How do you hold on to a protein surface where greasy side chains lie right beside charged and polar ones? Covering hydrocarbon is usually favorable, but a polar group stripped of its water needs a new partner. That is the problem posed by this site on a type II toxin-antitoxin system RelE/ParE family toxin from Bacteroidota.

The target sequence: MEITVRKSFVKELQKLPSKIQQSVREILDELEQALDLESSGVDYKYMEGQKKGQNYYRIRVGGWRMGVEYKPPVDEQTAAAIVITILSRGDIYKKFPPK

The starting design, an 86-residue minibinder: DEVDLSGLSEAERRRVRARLDRRMARTLVRMFGKALRKAARRPSLRLIARRHARRLARVARGSAREIQGAFLDFLIEAGQQLEREQ

The binder faces the target mainly with helices 1 and 3. Each variant is built on the current lead, meaning the best design so far, and compared with it. All structures and binding outcomes here are computed rather than measured.

We begin with R to E at position 65, in helix 3, where the arginine lies against the target's E32 and forms a salt bridge with it. This variant's predicted grip on the target is far looser than before. No reliable bound arrangement emerges. The likely cause is the loss of arginine's particular pairing with E32, perhaps compounded by putting one negative charge near another.

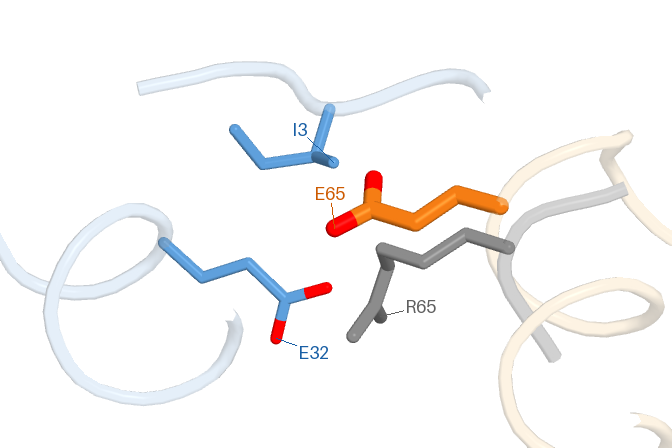
R to E at position 65, with the old side chain in gray, the new one in orange and target residues I3 and E32 in blue. Each close-up shows one of several predicted models, with close polar atoms joined by dashes; the text follows the consensus of the predictions, so the two can differ.

Over in helix 1, M to V at position 24 replaces a methionine that only grazes the target's V5, R6 and K7. Predicted affinity after this substitution is sharply reduced, and the binder cannot be placed with confidence. Such light contacts do not explain so large a loss, though valine is shorter than methionine and less comfortable in a helix.

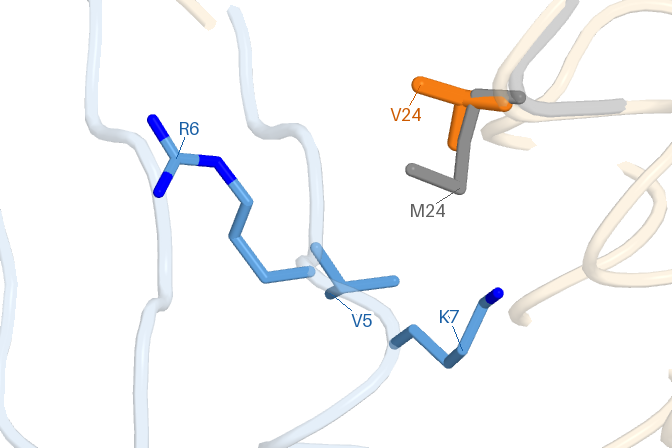
M to V at position 24, beside target residues V5, R6 and K7.

The binder's L72, in helix 3, rests against the target's L13 and R25. With L to Y at position 72, the interface is expected to become weaker. The tyrosine meets the target's V10 and L13, and the binder sits in a different orientation. A larger, hydroxyl-tipped ring probably cannot occupy the leucine's space without moving the binder.

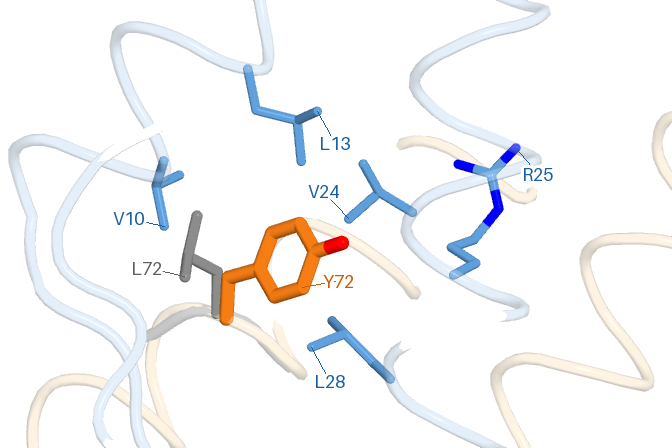
L to Y at position 72, with the old binder laid onto the new pose near target residues V10, L13, V24, R25 and L28.

M to S at position 24 puts a small polar group where methionine brushes the target's V5, R6 and K7. In the modelled complex, this variant binds far less favorably than the current lead. It has no dependable binding position. Since serine and valine both fare badly, methionine's reach or its support of the helix may matter more than its contacts suggest.

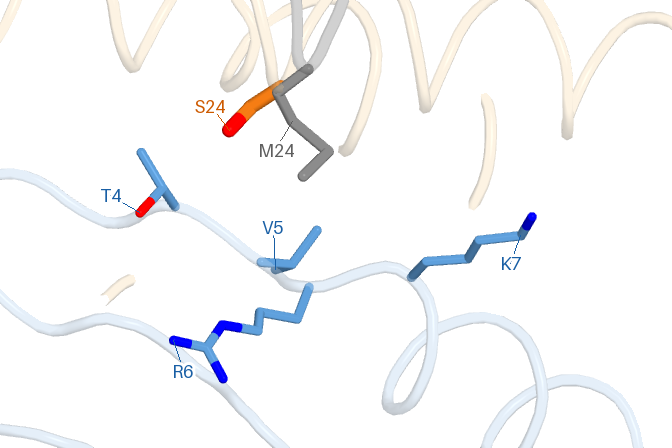
M to S at position 24, with target residues T4, V5, R6 and K7.

Farther along helix 1, A35 makes only glancing contact with the target's Q14. Following A to I at position 35, the binder is predicted to bind much less tightly. There is no trustworthy complex to inspect, but one possibility is that this spot has room for a methyl group and little more, so a branched side chain crowds its neighbors.

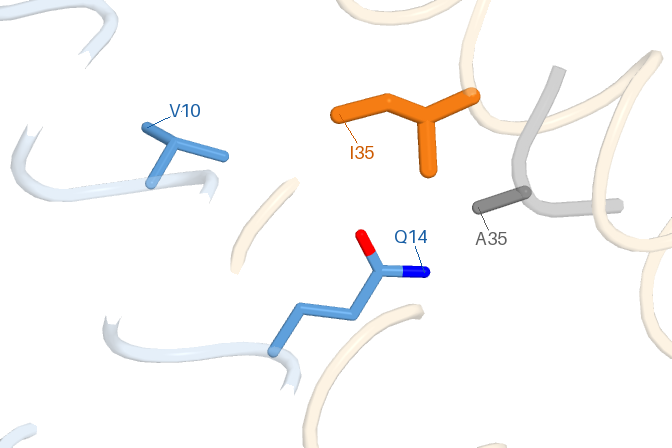
A to I at position 35, near target residues V10 and Q14.

F to A at position 71 removes a helix 3 ring that lies against the target's V10 and Q14. Computed binding deteriorates severely versus the current lead, and the binder's placement becomes uncertain. Alanine suits a helix well, so the more plausible cost is the loss of the broad nonpolar surface that covers those target residues.

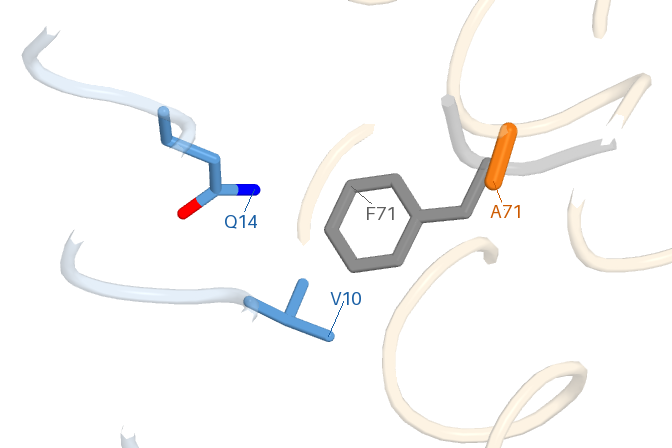
F to A at position 71, facing target residues V10 and Q14.

R to K at position 65 keeps a positive charge where arginine forms its salt bridge with the target's E32. The variant's modelled grip is far looser than before, with no convincing bound structure. Charge alone is apparently insufficient. Arginine's flat guanidinium group reaches farther than lysine's amine and can offer a carboxylate paired hydrogen bonds, which may be why neither replacement stands in for it.

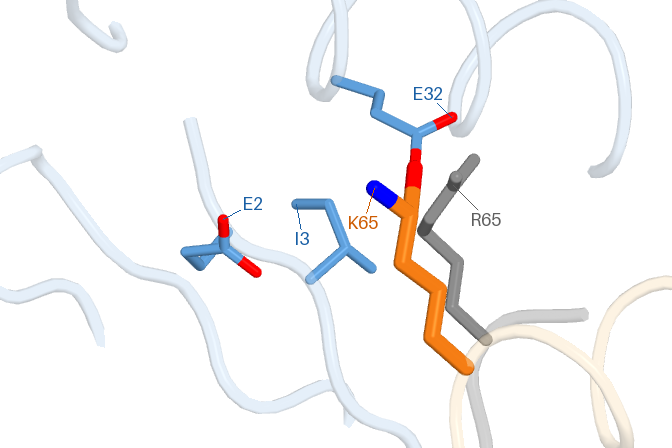
R to K at position 65, with target residues E2, I3 and E32.

G to F at position 69 adds a ring to helix 3 at a glycine that has no consistent contact with the target. Predicted affinity is improved, and this variant replaces the starting design as the current lead. The phenylalanine settles against the target's R25 and L28. It probably covers both the leucine and the hydrocarbon stem of the arginine, and replacing a flexible glycine may also steady the helix.

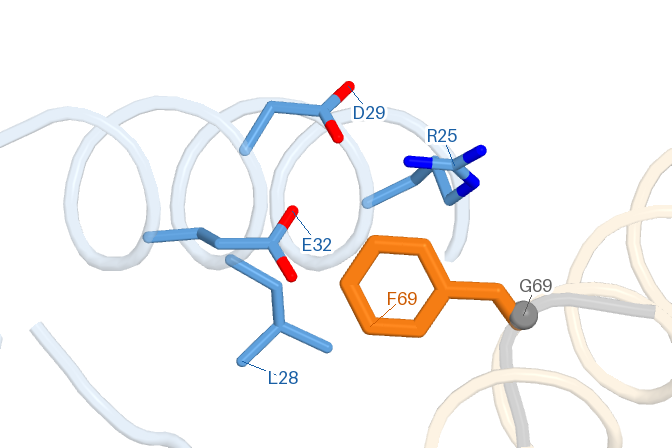
G to F at position 69, alongside target residues R25, L28, D29 and E32.

Two turns along the same helix, I76 nestles against the target's Q21, Q22 and R25. With I to S at position 76, the interface is predicted to become much weaker. The binder shifts, leaving the serine against the target's V5 and hydrogen bonded to the backbone of its K7. The binder's M24, L28 and F69 lose their respective contacts with the target's V5, V10 and R25. Isoleucine's fit among those long polar side chains seems to help keep the binder in register.

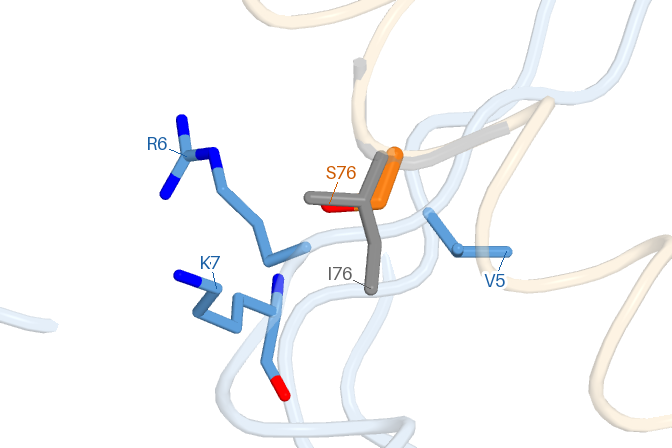
I to S at position 76, with the old binder overlaid on the new pose beside target residues V5, R6 and K7.

L to F at position 28 enlarges a helix 1 side chain that, in the current lead, touches the target's V10. In the computed complex, this variant binds far less favorably. The ring lies on the target's V5 instead. The binder's Q68 and F69 pick up contacts, but its M24, M31 and F71 come away from the target's V5, K11 and Q14, respectively. Leucine's fit is evidently hard to replace, and the new contacts do not seem to repay the lost ones.

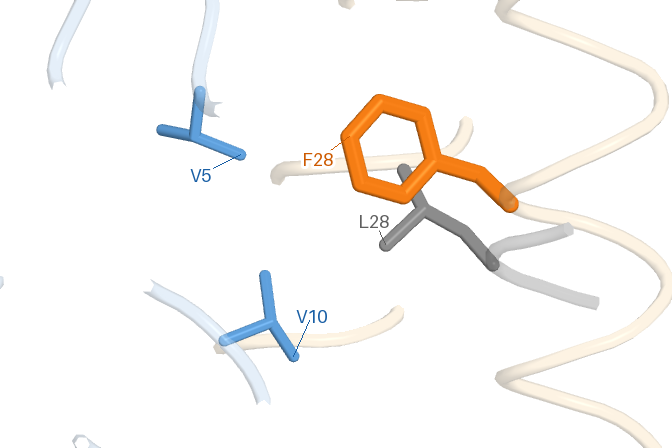
L to F at position 28, with target residues V5 and V10.

Earlier in helix 1, R17 has no lasting contact with the target. Following R to K at position 17, the binder is expected to bind more tightly, so K17 joins F69 in the current lead. The lysine just reaches the target's E2. Opposite charges could help, but so faint a contact does not really account for the gain.

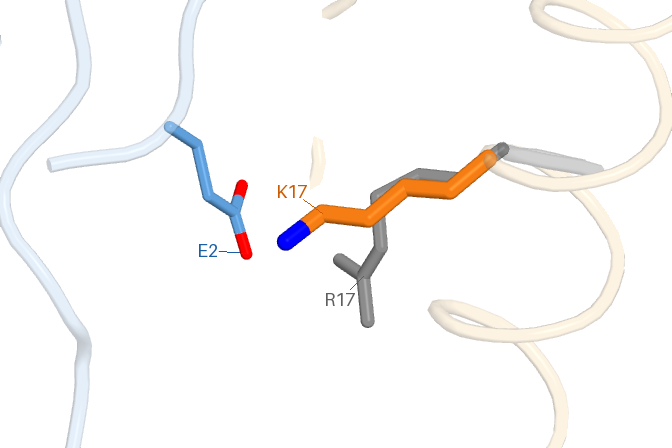
R to K at position 17, near the target's E2.

E to R at position 2 reverses a charge in a binder loop, where the glutamate leans on the target's R6 and sits near its similarly charged E69. Predicted binding holds about steady, and the current lead keeps its glutamate. The arginine only skims the target's Y56. Any relief from repulsion may be offset by losing the contact with R6.

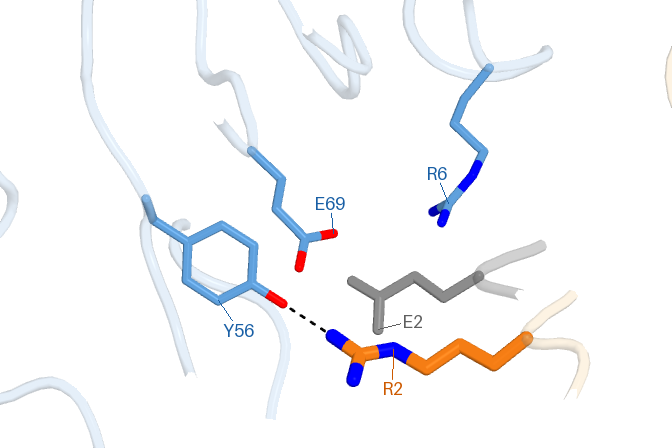
E to R at position 2, with target residues R6, Y56 and E69.

F to V at position 71 puts a smaller hydrophobic group in place of the ring covering the target's V10 and Q14. This variant's computed grip is much looser than before. Valine scarcely reaches V10, and the binder's M24, L28 and M31 lose packing contacts, although its Q68 gains hydrogen bonds to the target backbone. Together with the alanine result, this suggests that the position needs size as well as nonpolar character.

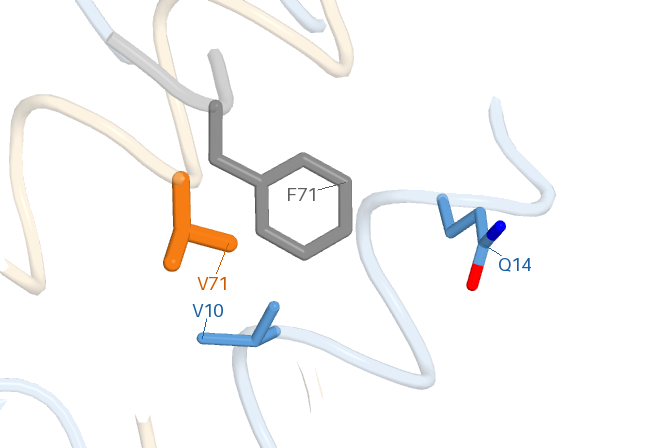
F to V at position 71, opposite target residues V10 and Q14.

I to M at position 76 offers the target's Q21, Q22 and R25 a flexible, unbranched side chain instead of the isoleucine that rests on them. Affinity is predicted to be greatly reduced, and no well-defined complex results. With both methionine and serine falling short, isoleucine's compact, branched shape looks more important than hydrophobicity alone.

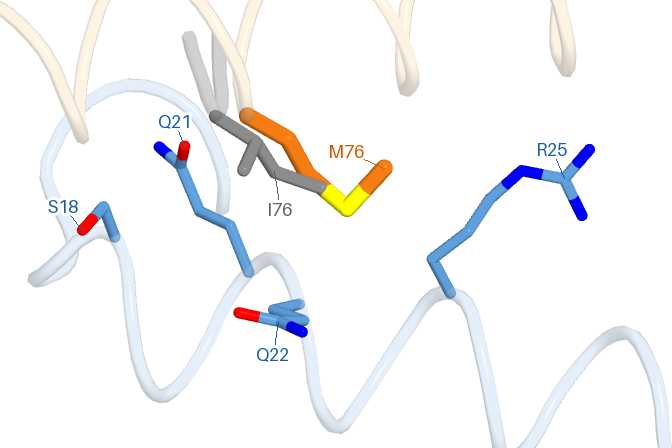
I to M at position 76, among target residues S18, Q21, Q22 and R25.

The binder's Q68, in helix 3, sits against the target's V5. With Q to F at position 68, the modelled interface becomes stronger, and the substitution is carried into the current lead. The ring contacts the target's V5, F9, V10, L13 and L28, a nonpolar cluster that probably suits phenylalanine better than a polar amide. Elsewhere, the binder's M24 now presses on the target's K7, and its F69 reaches the target's E32.

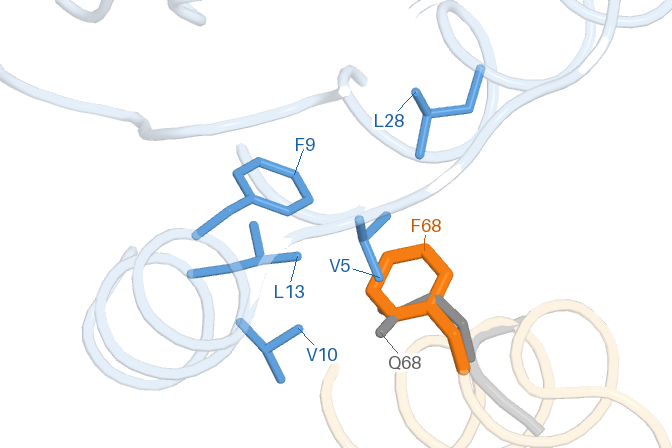
Q to F at position 68, with target residues V5, F9, V10, L13 and L28.

G to R at position 33 places a long, charged side chain in helix 1, at a glycine with no regular partner on the target. In the predicted complex, this variant binds about as favorably as the current lead, and it is not kept. The arginine finds no regular partner either, which presumably explains why so large a chemical change matters so little.

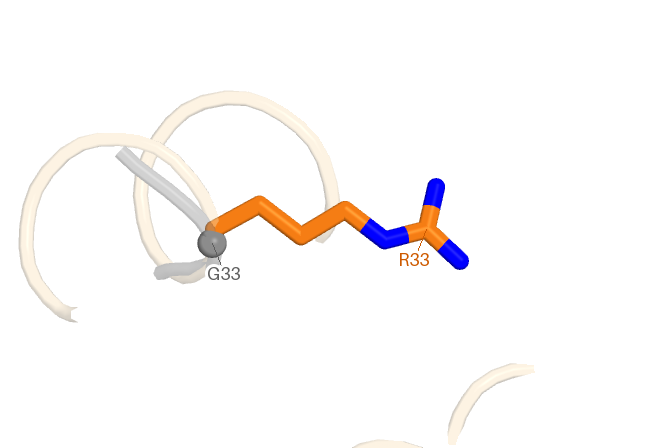
G to R at position 33, with no target residue close enough to be drawn.

Near the end of helix 3, E83 hydrogen bonds to both the side chain and the backbone of the target's S18. Following E to D at position 83, the binder is predicted to bind about as tightly, and the current lead is unchanged. The shorter aspartate keeps the bond to the serine side chain but loses the one to the backbone, suggesting that the latter is dispensable here.

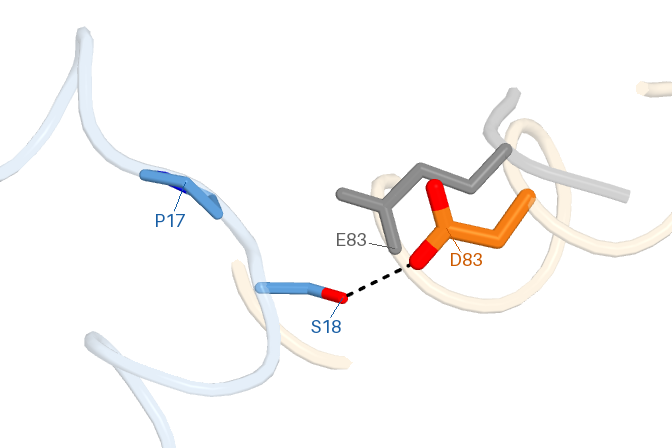
E to D at position 83, next to target residues P17 and S18.

L to K at position 28 introduces a charge where the binder's leucine meets the target's V10. Modelled binding deteriorates steeply versus the current lead. The binder docks differently, with the lysine hydrogen bonded to the backbone of the target's I3. As with phenylalanine, the leucine's fit against V10 is lost, and the cost of burying a charge may add to the trouble.

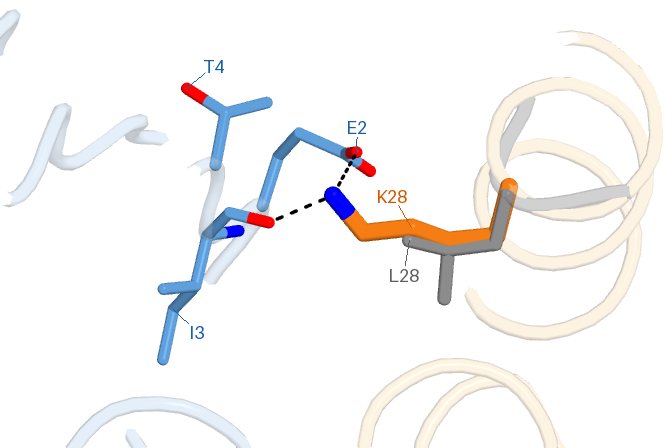
L to K at position 28, with the old binder superimposed on the new pose near target residues E2, I3 and T4.

The best design overall combines G to F at position 69, R to K at position 17 and Q to F at position 68. It is predicted to bind far better than the starting design, and its interface is modelled with confidence.

Its sequence: DEVDLSGLSEAERRRVKARLDRRMARTLVRMFGKALRKAARRPSLRLIARRHARRLARVARGSAREIFFAFLDFLIEAGQQLEREQ

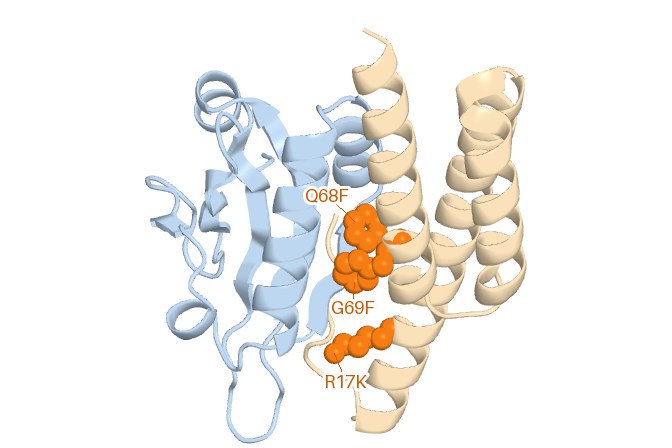
The whole final complex, with the target in pale blue, the binder in pale orange and the side chains that differ from the start as orange spheres.

What does this target want from a binder? The predictions favor a well-fitted nonpolar face on helix 3. Phenylalanine at position 68 covers the target's hydrophobic cluster around V5, F9 and L13, another at 69 lies on its R25 and L28, and a third at 71 spans its V10 and Q14. Leucine is preferred at position 72 and isoleucine at 76.

Polar contacts border that face. The predictions favor arginine specifically at position 65, opposite the target's E32, and accept either acidic residue at 83, opposite its S18. The binder's D73 also forms a salt bridge with the target's R25, though no variant tests it. On helix 1, they favor methionine at 24, leucine at 28, a small alanine at 35 and, for unclear reasons, lysine at 17. Positions 2 and 33 tolerate arginine without benefit.

The changes to avoid are shrinking positions 24 or 71, adding bulk at 28, 35 or 72, and putting a charge at 28 or a small polar group at 76. Even substitutions that look conservative, such as lysine at 65 or methionine at 76, carry a large predicted cost at this site.